# Side-chain substitutions in a minibinder against archaeal Rpo4

Target, DNA-directed RNA polymerase subunit Rpo4 from Archaea: MILKQEALTLAETKEILDKVESENPRIKKTQEYLKKFAKKKSEKAKTLVKKLSESEISKLKQQHIVKIVDVMPETPAELRSIFSGEELSLDTNETEKILQTIRDSK

Starting design, a 65-residue minibinder: GESDELLERVREMLKKNKFKAEARSEVSKDGSDKFYIELKDYILEIEFKEENGIIQAILRIYKKN

Structure prediction before any mutation:
């Protein structure tokens, strides 16, 4: 029985898997990927997730916010590319609010 | 809510201990990787899904029997 399901940032995922010792090649590969791509500290990533969820952009769901935090887009085009396969459409004000929130977190 | 408190409790358990527990992995039928980590009272499942070149991790928490 599932008690909880949640999308995680790669930073928090790395924090979890760093505590695991395994000889499984797939786990080792995943740990290597996370080392390369999950550079942000887990607490900073969680703070940014919270700030984005509080931005009052109701169409922005948890799975979207996690992708934004993992990518850290700097331009409107980069932000749009994250959601190219989804039915999420952000207007100019929403886009700039997201990008400013990211800039302020650096 | 109640599920947010569970996630935070699991996070605190992970912070307090340097786990050397074995994780197991299995590949789902759609090609995503699932990893299982056994804790004292819970089993954690972490699934990695790729969409549009972006990998996303999904955590599921199960109660141990």
């Amino acid at each position: 029985m599932i008690l909880k399901q949640e999308a995680l940032t790669l930073a928090e995922t790395k924090e979890i898997l760093d505590k695991v010792e395994s000889e499984n090649p797939r786990i080792k590969k995943t740990q290597e990927y996370l080392k390369k791509f999950a550079k942000k500290k887990s607490e900073k990533a969680k703070t940014l997730v919270k700030k984005l969820s509080e931005s009052e952009i109701s169409k922005l769901k948890q799975q979207h916010i996690v992708k934004i935090v993992d990518v850290m887009p700097e331009t409107p085009a980069e932000l749009r590319s994250i959601f190219s396969g989804e039915e999420l459409s952000l207007d100019t004000n929403e886009t700039e609010k997201i990008l400013q929130t990211i800039r302020d977190s650096k | 809510g109640e599920s947010d408190e569970l996630l935070e409790r699991v996070r605190e358990m992970l912070k307090k201990n340097k786990f050397k527990a074995e994780a197991r992995s299995e590949v789902s039928k759609d090609g995503s990787d699932k990893f299982y980590i056994e804790l004292k009272d819970y089993i954690l499942e972490i699934e990695f899904k790729e969409e549009n070149g972006i990998i996303q991790a999904i955590l599921r928490i199960y109660k141990k029997n």

The site comprised the target's N-terminal strand and an adjoining helical surface. In the starting design, the binder's fourth strand paired with target L3, K4, E6 and L8, while side chains from its sheet rested on target T13, L17, V20, R26, I27 and T30. Binder E51 formed a salt bridge with target K67.

Binding was never measured, and every structure and outcome here came from a structure prediction model. Each round altered the running best, initially the starting design, and was compared with it.

## 1. Positions 3, 55 and 59

The first round changed S to W at position 3, I to F at 55 and L to V at 59. The serine had hydrogen-bonded to target K4, the isoleucine had touched target Y33, and the leucine had lain against target L8 while pairing with target E6.

The calculation showed no clear preference, and the starting design was kept. W3 spread across target K4, Q5 and E6, and the other two positions kept their partners. Binder I58 and I61 lost some packing on the target strand, perhaps offsetting the tryptophan's added surface.

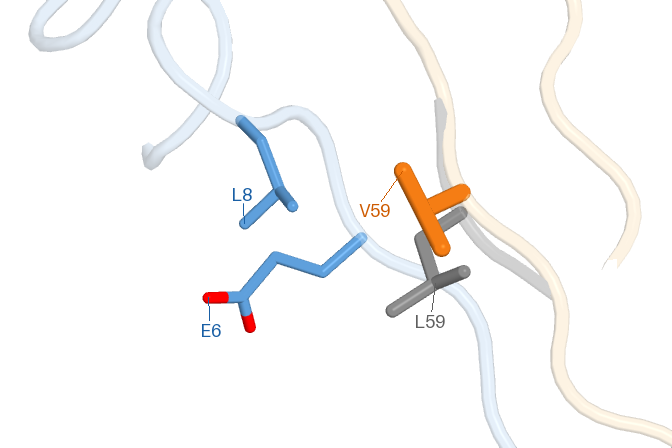
L to V at position 59 beside target E6 and L8, with the old side chain gray, the new one orange and target residues blue. These views use one predicted model apiece and draw its polar contacts as dashes; the text counts only contacts that most of the models share.

## 2. Position 57

A was changed to P at position 57, in the fourth strand. The alanine had touched target T13 and shared a backbone hydrogen bond with target L8.

The substitution was favored by the calculation and entered the running best. Proline preserved the hydrogen bond and added packing against target L10, while binder Q56 reached target V66. The ring probably filled nonpolar space and stiffened the strand at a point where no backbone NH was needed.

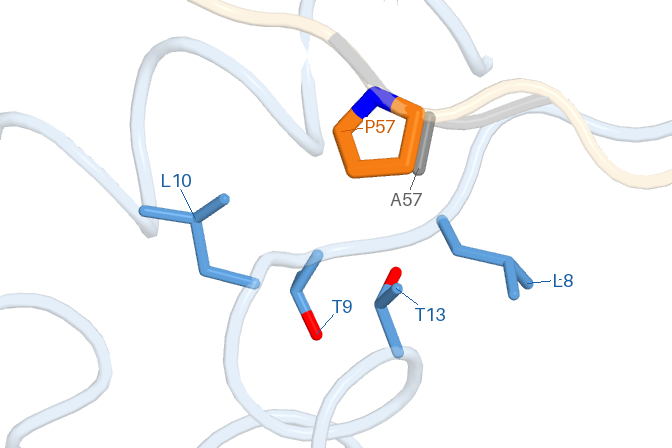
A to P at position 57, with target L8, T9, L10 and T13.

## 3. Positions 19, 42 and 61

This round combined F to M at position 19, Y to R at 42 and I to M at 61. The phenylalanine had grazed target K19 and E21, the tyrosine had rested on target L3, and the isoleucine had paired with target L3 and K4.

The variant was far less likely to bind, by the model, and was dropped. The binder shifted, leaving M61 paired with target E6, R42 only brushing target I16, and M19 against target K19. The altered strand register was a plausible cause, though it could not be traced to one substitution.

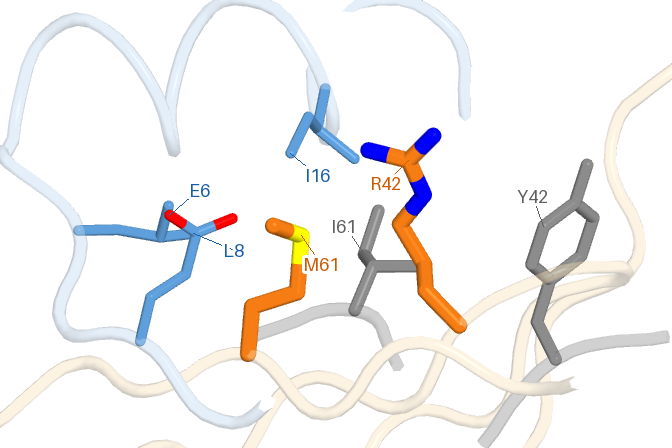
I to M at position 61 and Y to R at 42, with the old binder laid onto the new pose beside target E6, L8 and I16.

## 4. Positions 48, 51 and 54

The substitutions were F to S at position 48, E to S at 51 and I to Y at 54. The original residues had, respectively, covered target T13 and T30, formed the salt bridge with target K67, and touched target I82.

Together they were expected to hurt and were not kept. S48 made no lasting contact, S51 offered target K67 only a hydrogen bond, and Y54 lay against target V71. Losing both aromatic packing and a charge pair may have explained the result.

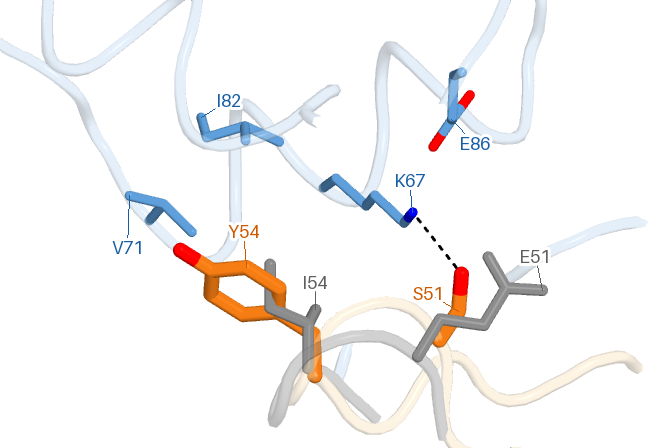
I to Y at position 54 and E to S at 51, with target K67, V71, I82 and E86.

## 5. Positions 42, 62 and 63

Next came Y to A at position 42, Y to K at 62 and K to P at 63. Binder Y42 and K63 had both touched target L3, and binder Y62 had covered target M1 and I2.

This combination was expected to help, and all three substitutions were carried forward. A42 left the interface, K62 retained target I2, and P63 lay against target M1 and L3. Binder F19 also gained packing on target V20. A rigid, nonpolar proline plausibly suited the target's hydrophobic N terminus, although its contribution was not isolated.

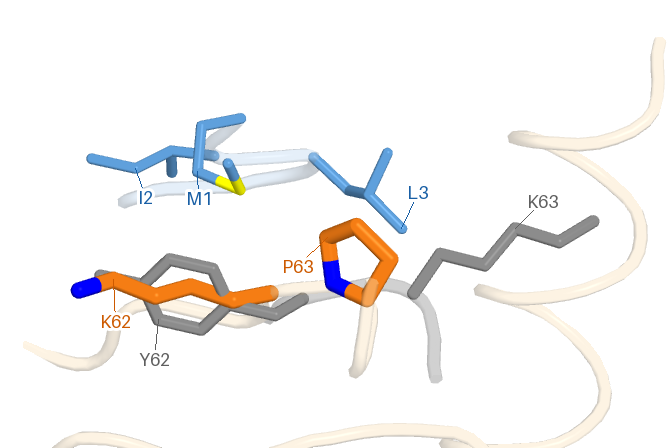
Y to K at position 62 and K to P at 63, with target M1, I2 and L3.

## 6. Positions 57, 62 and 63

Here P was changed to A at position 57, K to Y at 62 and P to E at 63. Binder P57 had packed against target L8, L10 and T13, K62 against target I2, and P63 against target M1 and L3.

The calculation strongly disfavored the variant, which was discarded. A57 kept its backbone bond but packed only on target T13. Y62 regained target M1, and E63 exchanged packing on that methionine for a backbone hydrogen bond. Undoing round 2 probably accounted for part of the decline, and removing the second proline may have added to it.

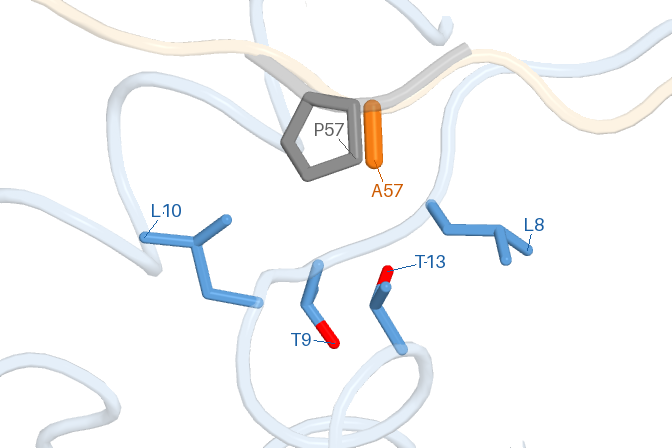
P to A at position 57, with target L8, T9, L10 and T13.

## 7. Positions 25, 51 and 56

This round introduced S to K at position 25, E to S at 51 and Q to R at 56. The serine had touched target R26, and the glutamate had paired with target K67. The glutamine had contacted target A7, V66 and K67 and hydrogen-bonded to the backbone of target Q63.

By the model, binding became less likely, so the running best stood. K25 placed a positive charge beside target R26, S51 again reduced the salt bridge to a hydrogen bond, and R56 touched only target Q63 and V66. A more positive binder surface probably suited these basic patches poorly.

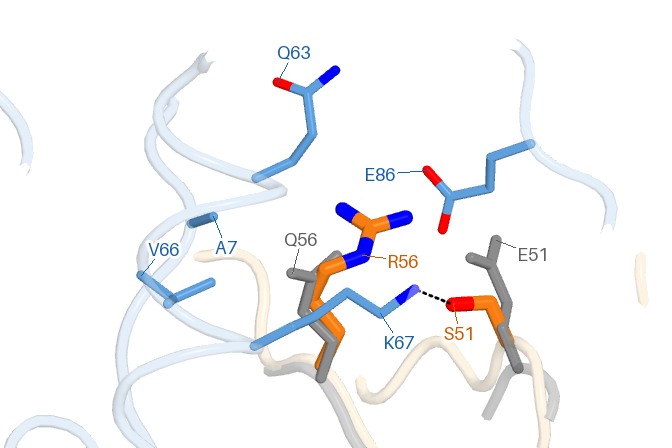
Q to R at position 56 and E to S at 51, with target A7, Q63, V66, K67 and E86.

## 8. Positions 16, 19 and 35

K was changed to D at position 16, F to D at 19 and F to I at 35. The lysine had skimmed target K19. Binder F19 had lain against target K19 and V20, and F35 against target L17, R26, I27 and T30.

The predicted effect was neutral, and nothing was adopted. Neither aspartate held a contact, while I35 kept every partner except target R26. The loop contacts therefore seemed dispensable in this combination.

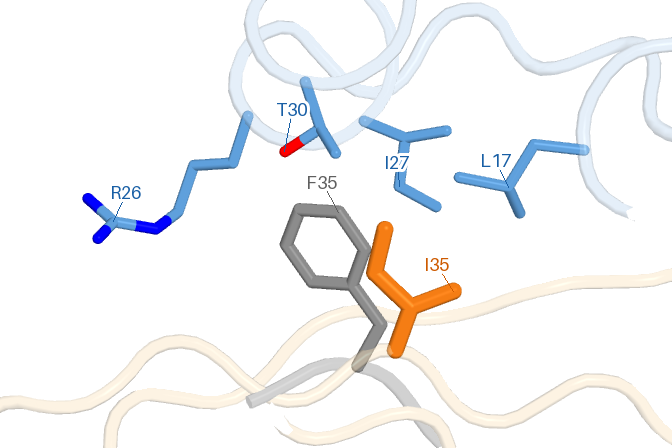
F to I at position 35, with target L17, R26, I27 and T30.

## 9. Positions 35, 58 and 63

The substitutions were F to Y at position 35, I to Y at 58 and P to K at 63. The phenylalanine had covered target L17, R26, I27 and T30, the isoleucine target Q5 and A7, and the proline target M1 and L3.

The set was disfavored by the calculation and rejected. Y35 hydrogen-bonded to target T30 but lost target L17, and Y58 lost target Q5. K63 bonded to the backbone of target M1 but no longer packed on it. The new hydrogen bonds apparently did not repay the lost packing.

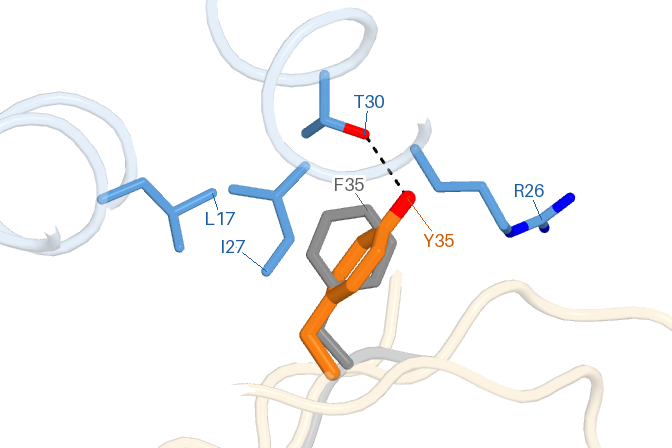
F to Y at position 35, with target L17, R26, I27 and T30.

## 10. Positions 23, 33 and 64

This round joined A to V at position 23, D to L at 33 and K to R at 64. The alanine had grazed target S22, N24 and I27, the aspartate had formed a salt bridge with target R26, and the lysine had lacked a stable contact.

The variant was more likely to bind, by the model, and became the running best. V23 packed against all the residues alanine had grazed, and its backbone hydrogen-bonded to target N24. L33 gave up the salt bridge, binder S25 gained a hydrogen bond to target R26, and R64 remained free. Valine's closer fit was a plausible, unisolated source of the gain.

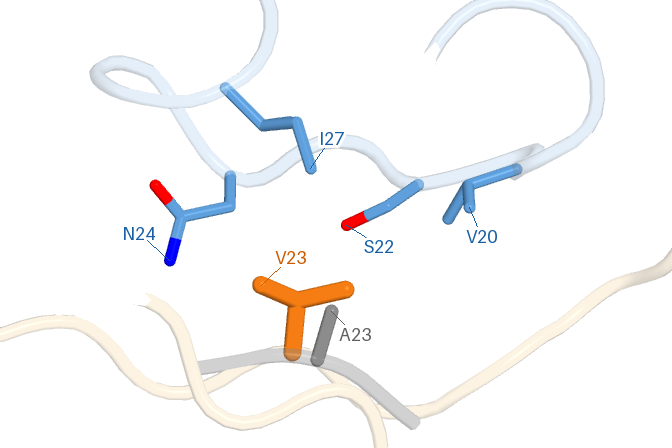
A to V at position 23, with target V20, S22, N24 and I27.

## 11. Positions 14, 18 and 35

L was changed to V at position 14, K to R at 18 and F to I at 35. The leucine's backbone had hydrogen-bonded to target K19, the lysine had touched target K19 and E21, and the phenylalanine had covered target R26, I27 and T30.

These changes were expected to hurt and were set aside. V14 touched target I16 but lost the hydrogen bond, R18 formed a salt bridge with target E21, and I35 exchanged target R26 for L17. Binder V23 lost its hold on target S22 and its bond to target N24, but the contacts pointed to no single cause.

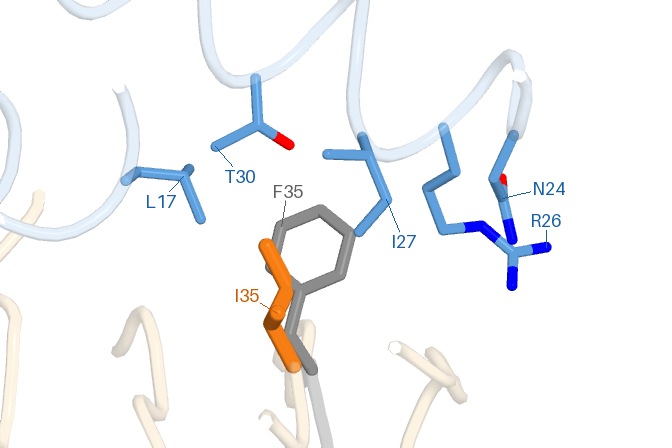
F to I at position 35, with target L17, N24, R26, I27 and T30.

## 12. Positions 14, 35 and 55

L to V at position 14 and F to I at 35 were now combined with I to T at 55. The first two residues had the contacts described in round 11, and binder I55 had rested on target Y33.

The calculation disfavored this variant, leaving the running best unchanged. V14 kept the bond to target K19 this time, I35 again reached target L17, and T55 replaced packing on target Y33 with a hydrogen bond. Reduced nonpolar surface at position 14 or 55 may have been responsible.

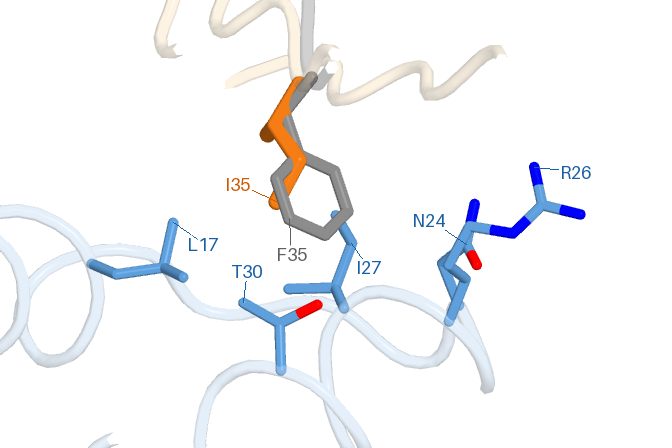
F to I at position 35, shown with target L17, N24, R26, I27 and T30.

## 13. Positions 15, 56 and 62

The round comprised K to R at position 15, Q to E at 56 and K to V at 62. Binder K15 had brushed target K19, Q56 had contacted target A7, Q63, V66 and K67, and K62 had touched target I2.

By the model, binding was about as likely as before, and the changes were not retained. R15 and V62 made only glancing contacts, and E56 kept target K67 alone. Glutamine's wider network thus appeared replaceable, perhaps because a negative charge suited the nearby lysine.

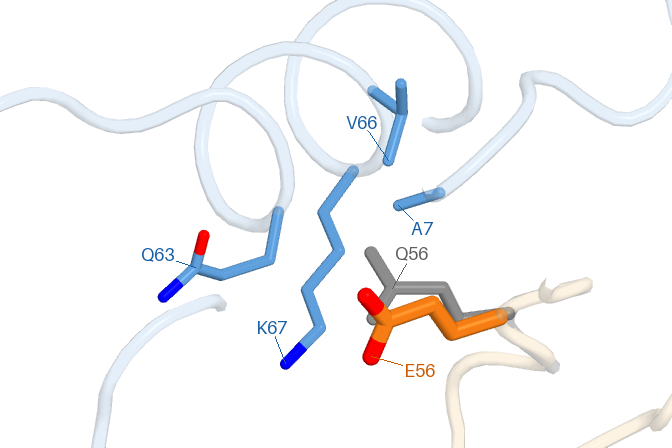
Q to E at position 56, with target A7, Q63, V66 and K67.

## 14. Positions 14, 24 and 60

L was changed to I at position 14, R to E at 24 and R to I at 60. The leucine had bonded to target K19 through its backbone, and binder R24 had skimmed target N24. Binder R60 had packed on target I2 and Q5 and hydrogen-bonded to the latter.

The design was less likely to bind, by the model, and was dropped. I14 kept its bond and touched target I16, E24 stayed peripheral, and I60 kept its packing without the hydrogen bond. That loss may have mattered, as may a β-branched residue at position 14, since such residues fit helices less well than leucine.

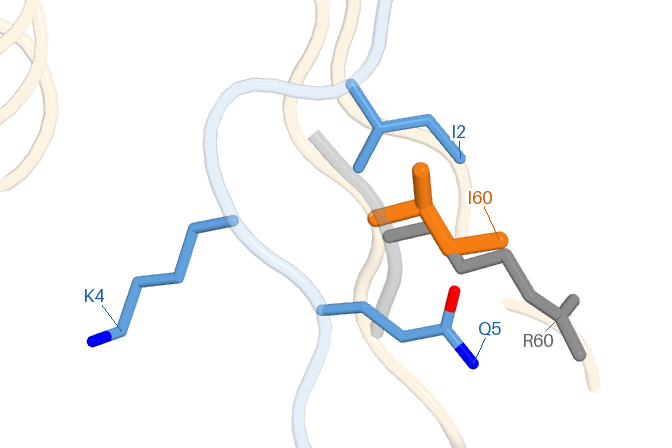
R to I at position 60, with target I2, K4 and Q5.

## 15. Position 35

F to I at position 35 was tested alone. The phenylalanine had lain against target R26, I27 and T30.

The calculation was indifferent, and phenylalanine stayed. I35 traded target R26 for L17, binder L33 took up packing on target R26, and binder V23 again lost its bond to target N24. Either hydrophobic side chain seemed adequate, suggesting that the declines in rounds 11 and 12 involved the other substitutions.

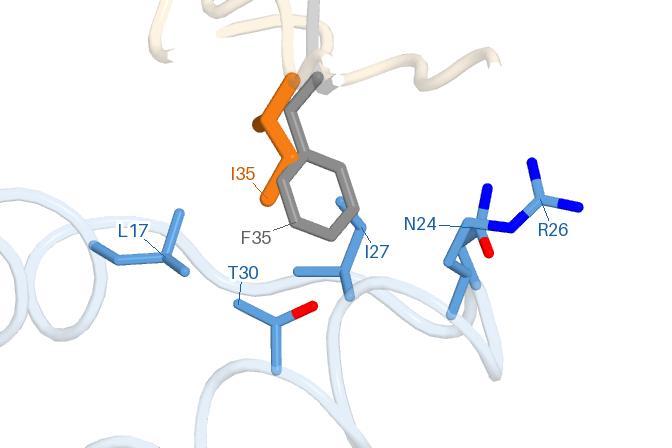
The single substitution of F to I at position 35, with target L17, N24, R26, I27 and T30.

## 16. Position 6

L was changed to Y at position 6, in the binder's helix, where leucine had packed against target L3.

The substitution was expected to hurt and was not kept. Y6 still touched target L3, but neighboring binder L7 no longer did. The larger ring may have crowded a compact cluster of leucines.

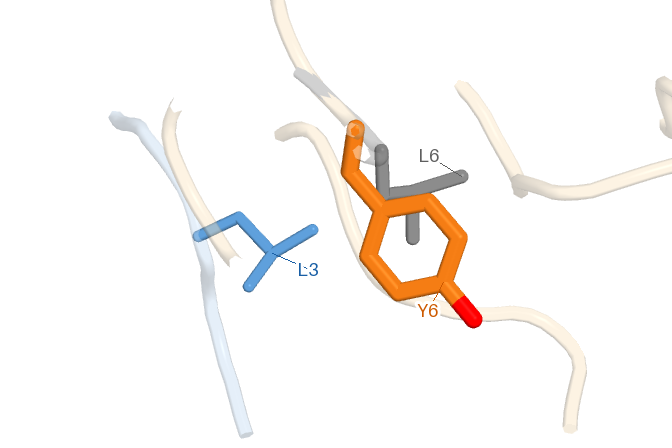
L to Y at position 6, with target L3.

## 17. Position 18

K was changed to R at position 18, a loop residue that had touched target K19 and E21.

No appreciable effect was predicted, and lysine was retained. R18 formed a salt bridge with target E21 but left target K19. A charge pair between loops, probably exposed to solvent, apparently added little. With round 15, this result left valine at position 14 as the likeliest liability in round 11.

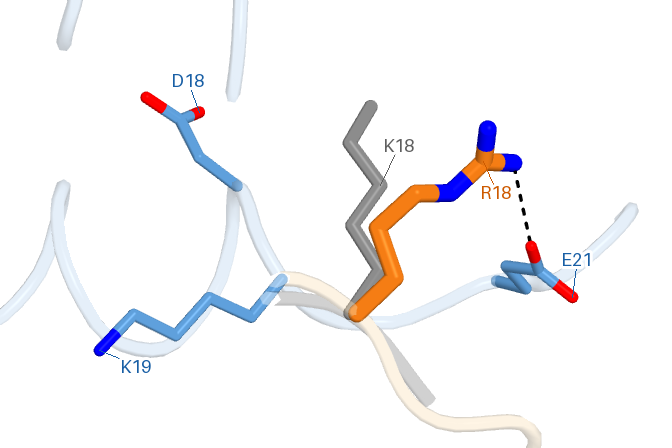
K to R at position 18, with target D18, K19 and E21.

## The resulting design and the target's preferences

The best design overall came from round 10: GESDELLERVREMLKKNKFKAEVRSEVSKDGSLKFYIELKDAILEIEFKEENGIIQPILRIKPRN

It carried the substitutions of rounds 2, 5 and 10. By the model, it was far more likely to bind than the starting design, and its interface was predicted with confidence.

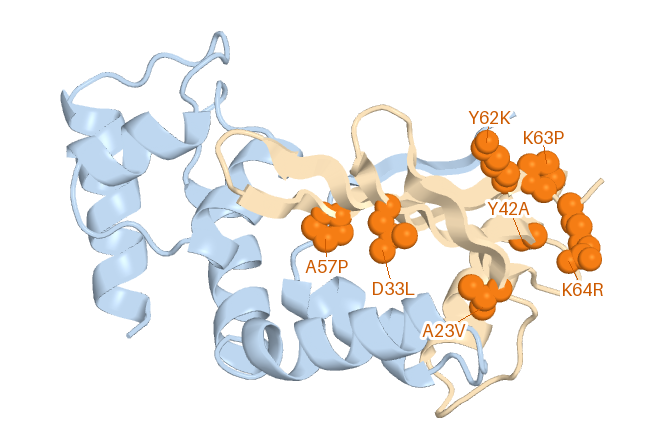
The whole final complex, with the target pale blue, the binder pale orange and side chains that differ from the start as orange spheres.

The predictions favored a binder strand paired in register with the target's N-terminal strand through positions 57, 59 and 61. Proline at 57, against target L8, L10 and T13, was the only gain shown by a single substitution. Proline at 63, against target M1 and L3, and valine at 23, against target S22, N24 and I27, belonged to favored combinations.

Around this core, the calculation preferred leucine to tyrosine at position 6 and accepted phenylalanine or isoleucine at 35. Evidence from combined substitutions supported keeping leucine at 14, phenylalanine at 48, a hydrophobic residue at 55, glutamate at 51 opposite target K67, and arginine at 60 bonding to target Q5.

The disfavored designs suggested avoiding a shifted strand register, removal of either proline, β-branched residues at position 14, and added positive charge near target R26 and K67. Trading nonpolar packing for a new hydrogen bond or a peripheral salt bridge brought no predicted benefit.